# Antibody Fv recognition of a Streptomyces DUF7739 domain-containing protein

The target is a DUF7739 domain-containing protein from Streptomyces: MGWSISHGGTCHGYSYSGVDELVHRCSGILTRRDLDRVKKVMRPGSGDAFKVKPKQAREVGEALVLAAGYLPPEWGDMARQIGQSALRAASANEPWMWS

The starting Fv, with VH and VL each numbered sequentially: VH: QVQLVQSGAEVKKPGASVKVSCKASGYDDDSYAVSWVRQAPGQGLEWMGVILGGGSPQYAQKLQGRVTMTTDTSTSTAYMELRSLRSDDTAVYYCARPLSPNNYVWGQGTTVTVSS VL: DIQMTQSPSSLSASVGDRVTITCRASEDISSSVSWYQQKPGKAPKLLIYAADISLTGVPSRFSGSGSGTDFTLTISSLQPEDFATYYCQQNYYGATFGQGTKLEIK

Computed backbone of the complex, before any changes:
Amino acid sequence: MGWSISHGGTCHGYSYSGVDELVHRCSGILTRRDLDRVKKVMRPGSGDAFKVKPKQAREVGEALVLAAGYLPPEWGDMARQIGQSALRAASANEPWMWS
Amino acid sequence: QVQLVQSGAEVKKPGASVKVSCKASGYDDDSYAVSWVRQAPGQGLEWMGVILGGGSPQYAQKLQGRVTMTTDTSTSTAYMELRSLRSDDTAVYYCARPLSPNNYVWGQGTTVTVSS
Amino acid sequence: DIQMTQSPSSLSASVGDRVTITCRASEDISSSVSWYQQKPGKAPKLLIYAADISLTGVPSRFSGSGSGTDFTLTISSLQPEDFATYYCQQNYYGATFGQGTKLEIK
Repeated sequence: MGWSISHGGTCHGYSYSGVDELVHRCSGILTRRDLDRVKKVMRPGSGDAFKVKPKQAREVGEALVLAAGYLPPEWGDMARQIGQSALRAASANEPWMWS
Repeated sequence: QVQLVQSGAEVKKPGASVKVSCKASGYDDDSYAVSWVRQAPGQGLEWMGVILGGGSPQYAQKLQGRVTMTTDTSTSTAYMELRSLRSDDTAVYYCARPLSPNNYVWGQGTTVTVSS
Repeated sequence: DIQMTQSPSSLSASVGDRVTITCRASEDISSSVSWYQQKPGKAPKLLIYAADISLTGVPSRFSGSGSGTDFTLTISSLQPEDFATYYCQQNYYGATFGQGTKLEIK
């Protein structure tokens, strides 16, 4: 079971446990403020689908791209893929989708 | 304003050790990663390693075994110790920390001279 | 460690010229490249991260491009204040730098 993260028809799938582990690994890297922003989206408290507005997507995307450079490659790749998806949605001024 | 202030210049003999400090001011949080970079006279930038907020370091392969990076959260200070110094360790040593996801603050640099 | 091979090592150009500096990574690093400007006696200054995202305040004449292993910094119309050494840096794993490009303005 997992998340489908998408913008404009492009989507990526991740397990719930994988997303949760990524958030955990960001805790040694990000400021508390940025980690809280990431948690609000990536630990939403339910499996229900939701949308992220462009401004929030930009904040999360930038935080994940920063974190990616300090993670082992496999986790860095995941952070970067998710973060760039968020940044693409933000740049297009379109919602970033989690389902 | 976030600032990184490094310890003063050092002159050392081959075989000695040096410990450079990097104190942050204006940060409210010590969870940021701290990177260390050096630059020998007339040479390019050389990444030495990074220490994460949880205390886990990653060192450049070339320096494994000779470098130790640590933090003291109570004083918002990061440390880099380089042991068994050689003349080719003569360089300016910089610390760098993220101010935000896409902006970094650099320390002023610490000149370490290793000479016989 | 991931190696970054930067070229050219130096170049001379005139005000108004378009200049291009390249970096090649030893393995696929996605878009995990930053570009720095360093002036003598100063700490490096970040210009571009994630291959093509410019920091606020960086003049629009600076642009980055590339993905995978081949990356480019372009200055579209060289200005006198652009005299500096430029470095690429990978931050895919670790943070290794290219050898640098010294840009001299005639």

All structures and effects on binding described here are predicted by computation, and none is measured experimentally.

## Round 1: VH Tyr104Asn

VH Tyr104Asn weakens the modelled interaction, so the starting design remains the baseline. The CDR-H3 tyrosine hydrogen-bonds to target Tyr70, whereas asparagine makes no lasting contact. An amide can form hydrogen bonds too, but this one is probably too short to span the gap.

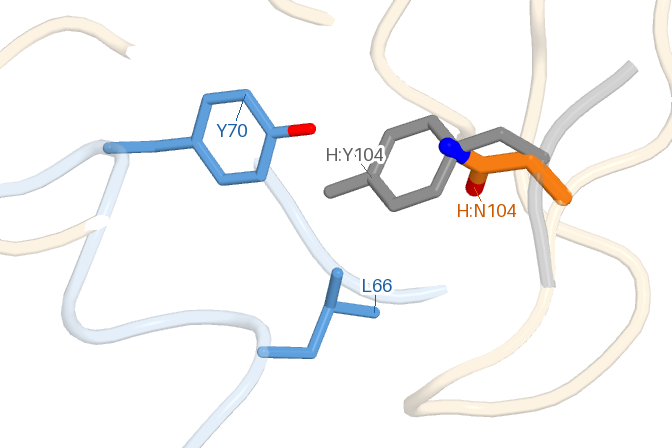
VH Tyr104Asn, with the old side chain in gray, the new one in orange, and target Leu66 and Tyr70 in blue. Throughout, dashed lines are the polar contacts of just the one model drawn; a bond that most other predictions lack is treated as absent in the text.

## Round 2: VH Ser31Tyr, Leu52Arg and Gly54Thr

With VH Ser31Tyr, Leu52Arg and Gly54Thr, the Fv is predicted to bind far worse. In the baseline, VH Leu52 in CDR-H2 rests against target Ile29 and Tyr70, VH Ser31 skims target residues Ser27 through Thr31, and VH Gly54 grazes target Gly28. The variant cannot be placed reliably. A charge on a hydrophobic patch or added bulk at either small residue could be responsible.

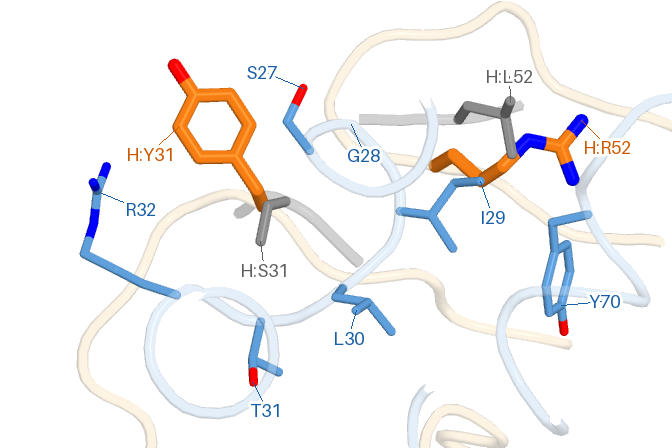
VH Leu52Arg and Ser31Tyr with target Ser27 through Arg32 and Tyr70.

## Round 3: VH Ser31Tyr and Pro101Ser, VL Tyr49Thr

Combining VH Ser31Tyr and Pro101Ser with VL Tyr49Thr is expected to hurt greatly. VH Pro101 in CDR-H3 lies against target Glu62 and Leu66, while the framework residue VL Tyr49 brushes target Glu62 and Val65. No dependable arrangement emerges after the edits. VH Ser31Tyr recurs from round 2, which raises suspicion without isolating its effect.

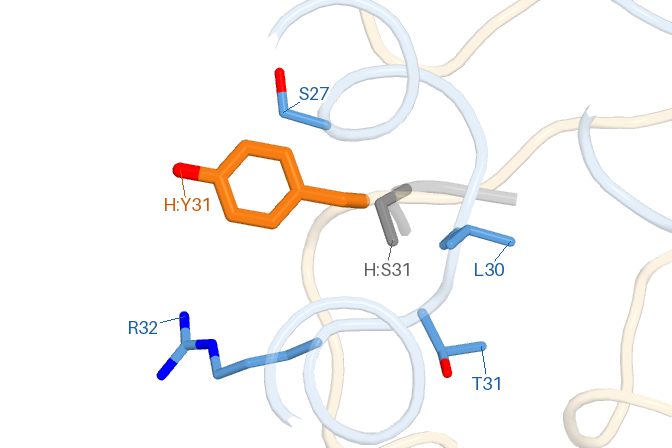
VH Ser31Tyr with target Ser27, Leu30, Thr31 and Arg32.

## Round 4: VL Tyr92Ala

The modelled interaction gets much weaker with VL Tyr92Ala. This CDR-L3 tyrosine sits against target Pro73, Asp77 and Arg80 and hydrogen-bonds to the aspartate. Alanine offers neither a broad ring nor a hydroxyl, and the binding geometry becomes uncertain, suggesting that the tyrosine is an anchor.

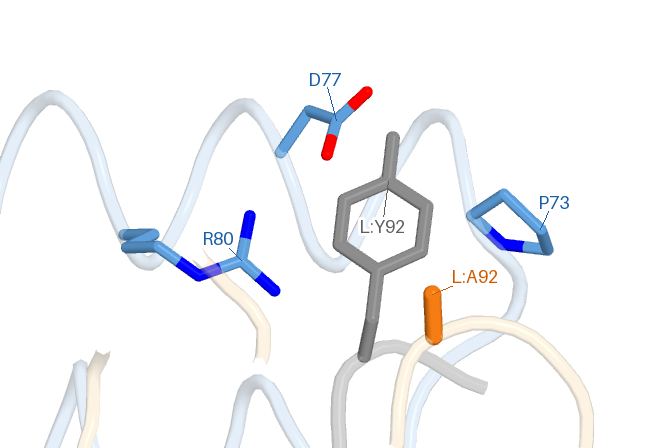
VL Tyr92Ala beside target Pro73, Asp77 and Arg80.

## Round 5: VH Pro101Ser, VL Ser32Asp and Tyr92Leu

VH Pro101Ser with VL Ser32Asp and Tyr92Leu gives far worse predicted binding. The edits remove the proline facing target Glu62 and Leu66, the CDR-L1 serine that hydrogen-bonds to target Arg80, and the tyrosine bonded to target Asp77. Leucine keeps hydrophobic bulk but has no side-chain donor. The new contacts are uncertain, and the loss cannot be assigned to one edit.

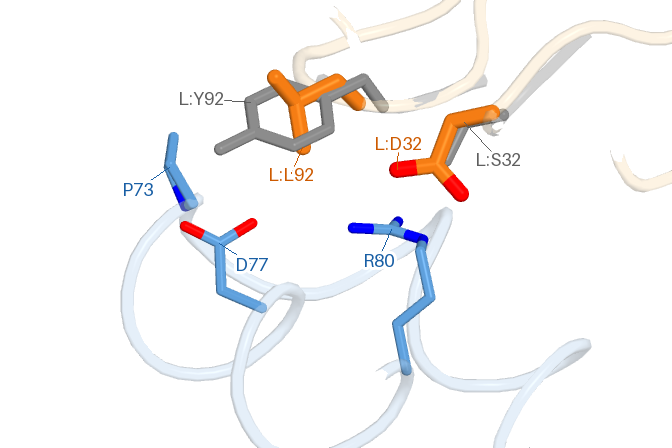
VL Tyr92Leu and Ser32Asp, overlaid on the baseline pose, with target Pro73, Asp77 and Arg80.

## Round 6: VL Ser32Asp

On its own, VL Ser32Asp is expected to hurt severely. Since the serine hydrogen-bonds to target Arg80, aspartate might seem to offer a salt bridge, yet no trustworthy complex results. A carboxylate is costly to strip of water, and the geometry here may not repay that cost.

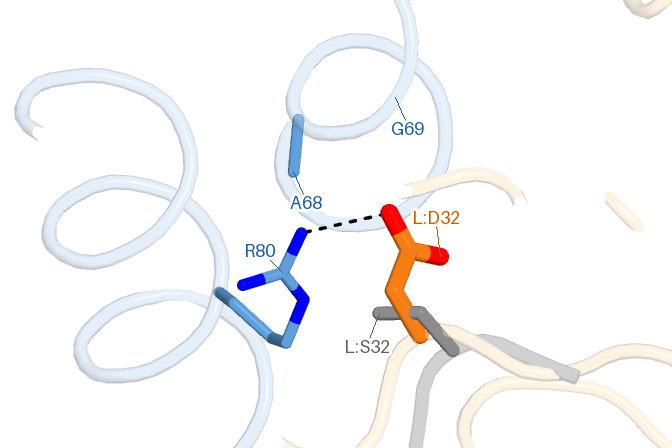
VL Ser32Asp with target Ala68, Gly69 and Arg80.

## Round 7: VL Ala50Arg

VL Ala50Arg makes the modelled interaction far weaker. The CDR-L2 alanine has only a glancing contact with target Val65, and the arginine variant has no well-defined position on the target. A long, charged side chain probably fits poorly beside this nonpolar helical residue.

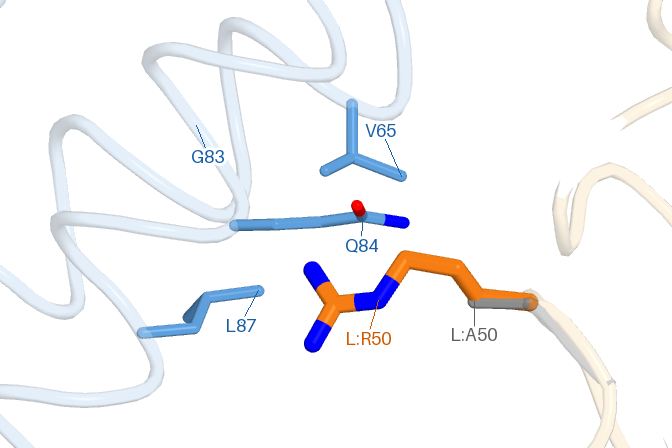
VL Ala50Arg, overlaid on the baseline pose, with target Val65, Gly83, Gln84 and Leu87.

## Round 8: VH Leu52Asn, VL Asn91Lys and Tyr92Arg

An Fv carrying VH Leu52Asn with VL Asn91Lys and Tyr92Arg is predicted to bind much worse. It gives up the leucine covering target Ile29 and Tyr70 and the ring against target Pro73. It also puts positive charges near target Arg80, which VL Asn91 lightly contacts along with target Gly69. Lost packing and repulsion are both plausible, but the modelled complex is too uncertain to distinguish them.

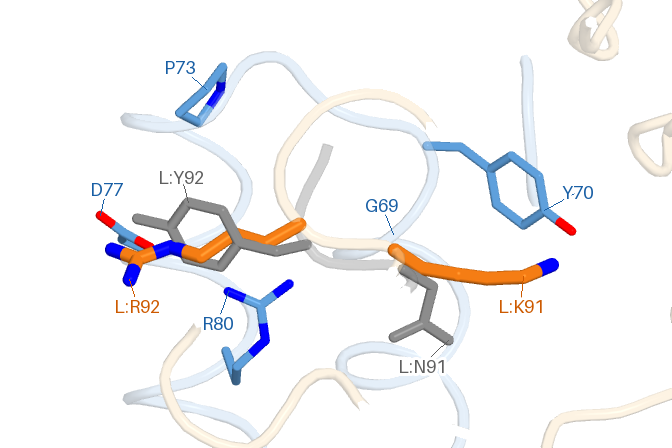
VL Tyr92Arg and Asn91Lys, overlaid on the baseline pose, with target Gly69, Tyr70, Pro73, Asp77 and Arg80.

## Round 9: VH Ser31Gly, VL Tyr49Met and Tyr92Asn

Predicted binding worsens with VH Ser31Gly plus VL Tyr49Met and Tyr92Asn. The first two positions make only marginal contacts in the baseline, and the variant's placement is unresolved. Losing the ring against target Pro73, Asp77 and Arg80 is a likely contributor, given round 4. The contacts do not explain why the setback is smaller here.

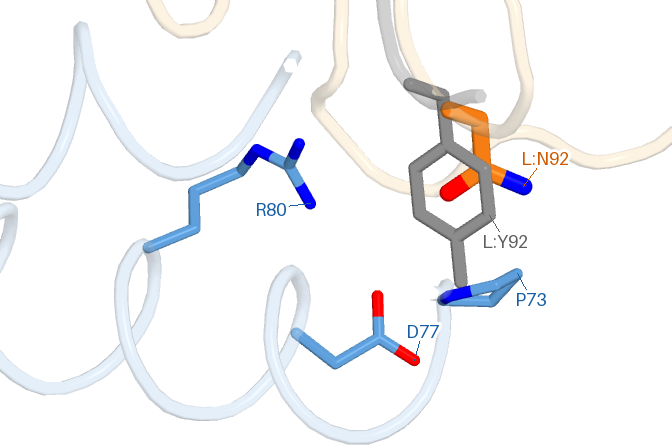
VL Tyr92Asn with target Pro73, Asp77 and Arg80.

## Round 10: VL Ser32Tyr

VL Ser32Tyr sharply weakens the modelled interaction. Tyrosine retains a hydroxyl but holds it much farther out than the serine that bonds to target Arg80, and no reliable binding mode is found. Together with the aspartate result, this suggests that the position suits a small, neutral side chain.

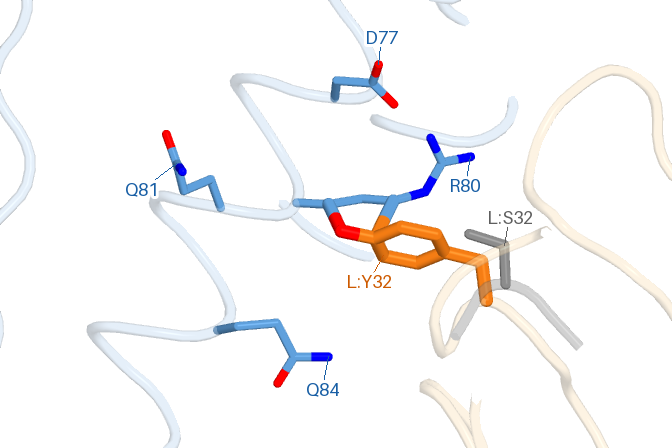
VL Ser32Tyr with target Asp77, Arg80, Gln81 and Gln84.

## Round 11: VH Tyr32Pro

VH Tyr32Pro strengthens the modelled interaction and enters the baseline. The CDR-H1 tyrosine leans on target Thr31, whereas proline nestles against target Gly28, Ile29 and Leu30, where a helix gives way to a loop. Its compact ring may fit this contour better, and its restricted backbone may steady the CDR.

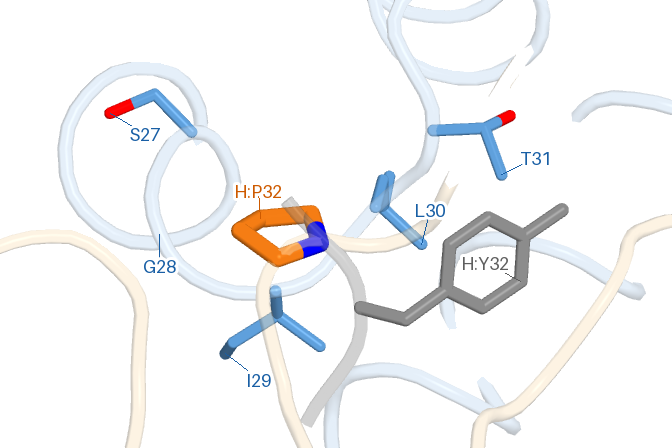
VH Tyr32Pro beside target Ser27 through Thr31.

## Round 12: VL Ala50Val

VL Ala50Val is expected to hurt and is not kept. Valine makes fuller contact with target Val65, while VL Tyr49 trades that residue for packing and a hydrogen bond with target Glu62. Farther away, VH Ala33 loses contact with target Tyr70, as does VL Tyr92 with target Pro73. Since arginine also fares badly, extra bulk here seems to disturb the wider fit.

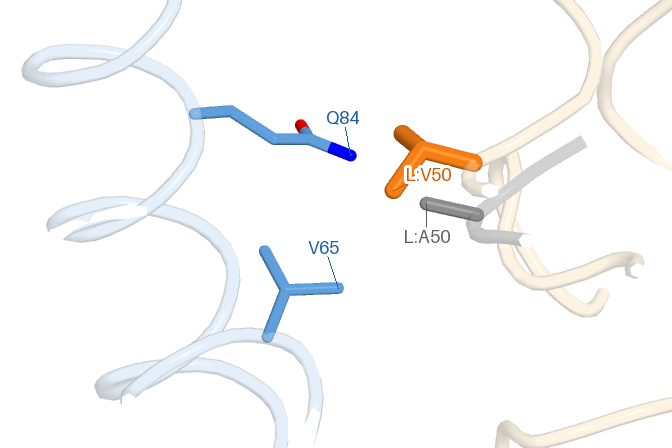
VL Ala50Val with target Val65 and Gln84.

## Round 13: VL Asn91Gln

With VL Asn91Gln, the Fv is predicted to bind better and becomes the baseline. Both the old and new CDR-L3 amides lie against target Gly69, and VL Tyr49 gains contact with target Leu66. The extra methylene may let the surfaces settle together without adding charge, though the local contacts offer no clear explanation.

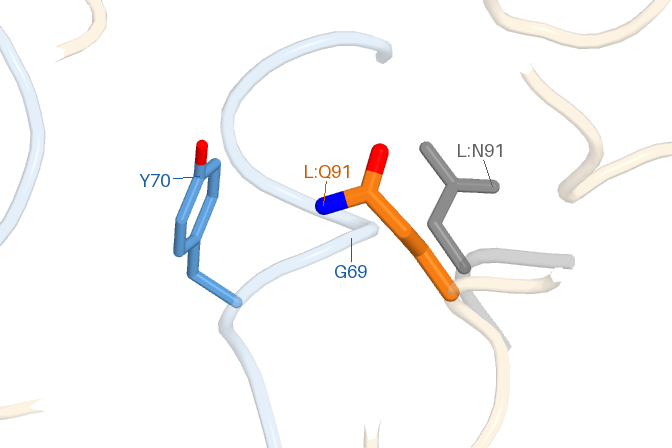
VL Asn91Gln beside target Gly69 and Tyr70.

## Round 14: VL Tyr92Phe

The modelled interaction gets weaker with VL Tyr92Phe, so tyrosine stays. Phenylalanine still meets target Pro73 but loses both the packing and the hydrogen bond with target Asp77, and VL Tyr49 parts from target Leu66. Because only the hydroxyl is removed, that group appears to matter in its own right. The larger penalty for alanine, in an earlier baseline, suggests that the ring contributes too.

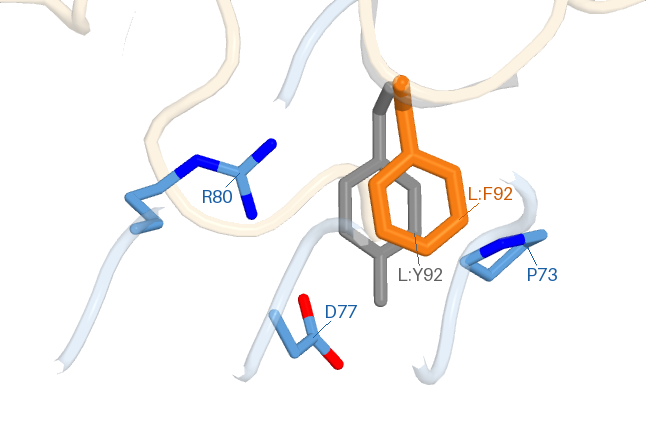
VL Tyr92Phe with target Pro73, Asp77 and Arg80.

## Round 15: VH Ala33Val, Ser100Gly and Pro101Val

Together, VH Ala33Val, Ser100Gly and Pro101Val are expected to help, and all three are carried forward. VH Val33 keeps alanine's contact with target Tyr70 and also reaches target Ile29. VH Val101 retains target Glu62 and Leu66 and adds target Ala63. VH Gly100, like the serine before it, only skirts target Thr31, Asp34 and Leu66.

Broader hydrophobic contact may explain the gain, although no edit is isolated. It comes despite target Tyr70 losing its contact with VH Pro98 and its hydrogen bond to VH Tyr104, so that bond appears dispensable in this setting.

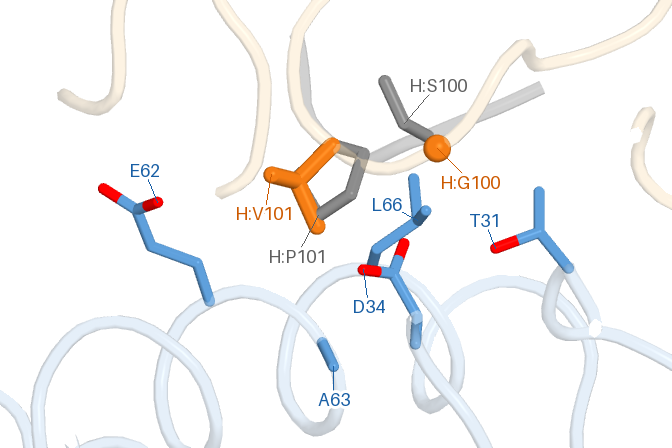
VH Pro101Val and Ser100Gly with target Thr31, Asp34, Glu62, Ala63 and Leu66.

## Round 16: VH Ser31Asp, Val33Tyr and Leu99Thr

The variant with VH Ser31Asp, Val33Tyr and Leu99Thr is predicted to bind far worse and is set aside. VH Ser31 hydrogen-bonds to the backbone of target Ile29; aspartate instead meets target Thr31 and bonds to the backbone of target Arg32. VH Tyr33 exchanges valine's partners, target Ile29 and Tyr70, for target Thr31 and Leu66. VH Thr99 loses leucine's faint contact with target Thr31.

The Fv shifts, forming new backbone hydrogen bonds from CDR-H2 to target Gly28 and Ile29 and a bond from VL Tyr49 to target Glu62, while VH Asp29 releases target Thr31 and Arg32. The bulky tyrosine may drive this movement, but the other edits could share responsibility.

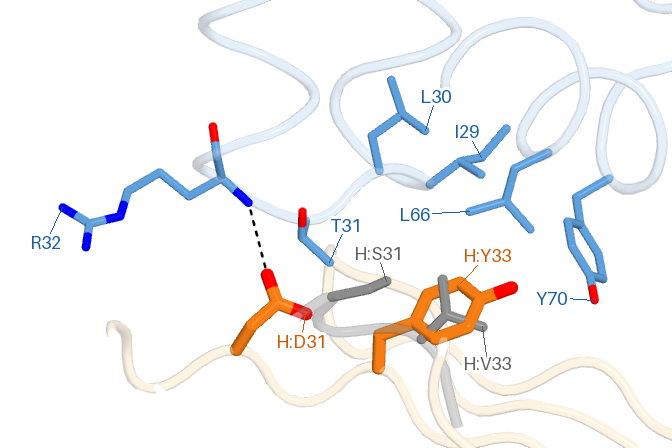
VH Val33Tyr and Ser31Asp, with the baseline binder overlaid on the new pose, beside target Ile29 through Arg32, Leu66 and Tyr70.

## Round 17: VH Asp29Ser and Gly100Phe

VH Asp29Ser with Gly100Phe makes the modelled interaction much weaker, leaving the baseline unchanged. The CDR-H1 aspartate lies against target Thr31 and Arg32, hydrogen-bonds to the backbone of target Arg32 and Arg33, and forms a salt bridge with the latter. Serine sustains none of this, and phenylalanine merely grazes target Glu62 and Leu66.

VL Tyr92 gains contact with target Arg80, but VH Val101, VL Ser31 and VL Gln91 lose their links to target Ala63, Gln84 and Gly69, respectively. Removing the carboxylate is a plausible cause, as is replacing a flexible glycine with a large ring.

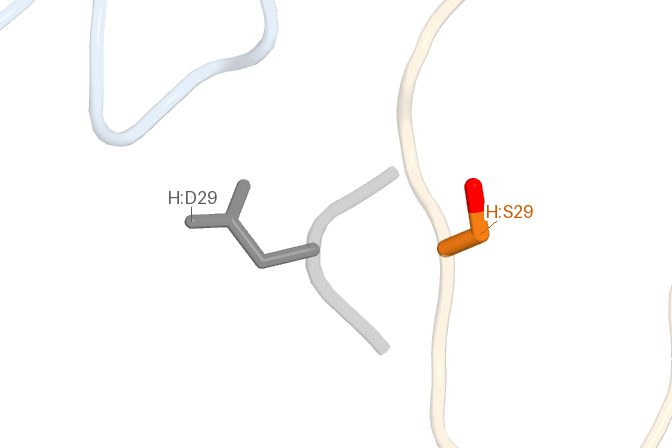
VH Asp29Ser, with the baseline binder overlaid on the new pose and no target residue near enough to draw.

## Round 18: VH Asn102Lys, VL Ile53Leu

Pairing VH Asn102Lys with VL Ile53Leu improves predicted binding, and both join the baseline. Where the CDR-H3 asparagine has no stable partner, lysine forms a salt bridge with target Glu62. In CDR-L2, isoleucine's light contacts with target Glu62, Val65 and Leu87 give way to leucine's firmer fit against target Val65. Charge pairing and shape may both contribute, but their effects are not separated.

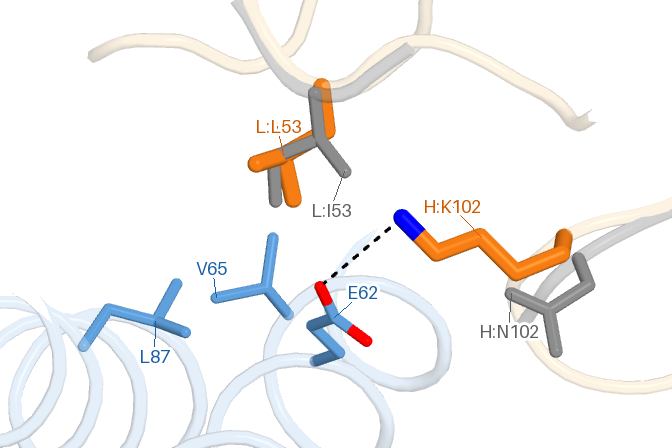
VL Ile53Leu and VH Asn102Lys with target Glu62, Val65 and Leu87.

## The resulting design

The round 18 design is the best overall and is predicted to bind far better than the start, with a confidently modelled interface. It carries VH Tyr32Pro, Ala33Val, Ser100Gly, Pro101Val and Asn102Lys, together with VL Ile53Leu and Asn91Gln.

Its sequences are: VH: QVQLVQSGAEVKKPGASVKVSCKASGYDDDSPVVSWVRQAPGQGLEWMGVILGGGSPQYAQKLQGRVTMTTDTSTSTAYMELRSLRSDDTAVYYCARPLGVKNYVWGQGTTVTVSS VL: DIQMTQSPSSLSASVGDRVTITCRASEDISSSVSWYQQKPGKAPKLLIYAADLSLTGVPSRFSGSGSGTDFTLTISSLQPEDFATYYCQQQYYGATFGQGTKLEIK

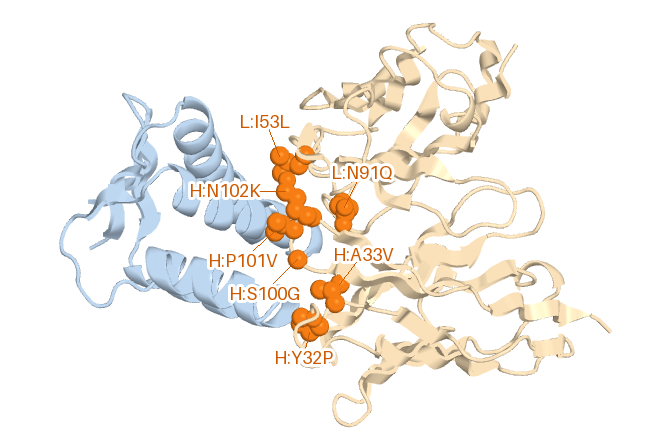
The final complex, with the target in pale blue, the binder in pale orange, and side chains that differ from the start as orange spheres.

## What this target wants from a binder

The predictions favor compact nonpolar side chains around target Ile29 and Tyr70, supplied by VH Pro32, Val33, Val50 and Leu52. Beside this patch, VH Asp29, Ser31 and Gly53 hydrogen-bond to the target backbone. Along the target helix bearing Glu62, Val65, Leu66 and Gly69, the favored design packs with VH Val101 and VL Tyr49 and Leu53, offers a positive charge at VH Lys102, and places a neutral amide at VL Gln91. At target Pro73 and Asp77, the predictions favor both the ring and the hydroxyl of VL Tyr92.

Single edits argue for keeping VL Ser32 and Ala50 small and uncharged and for retaining VL Tyr92 and VH Tyr104. Combined edits caution, less decisively, against large aromatics at VH positions 31, 33 and 100, polar replacements for VH Leu52, and removal of VH Asp29. Throughout, the predictions favor added contact when it leaves the overall fit intact.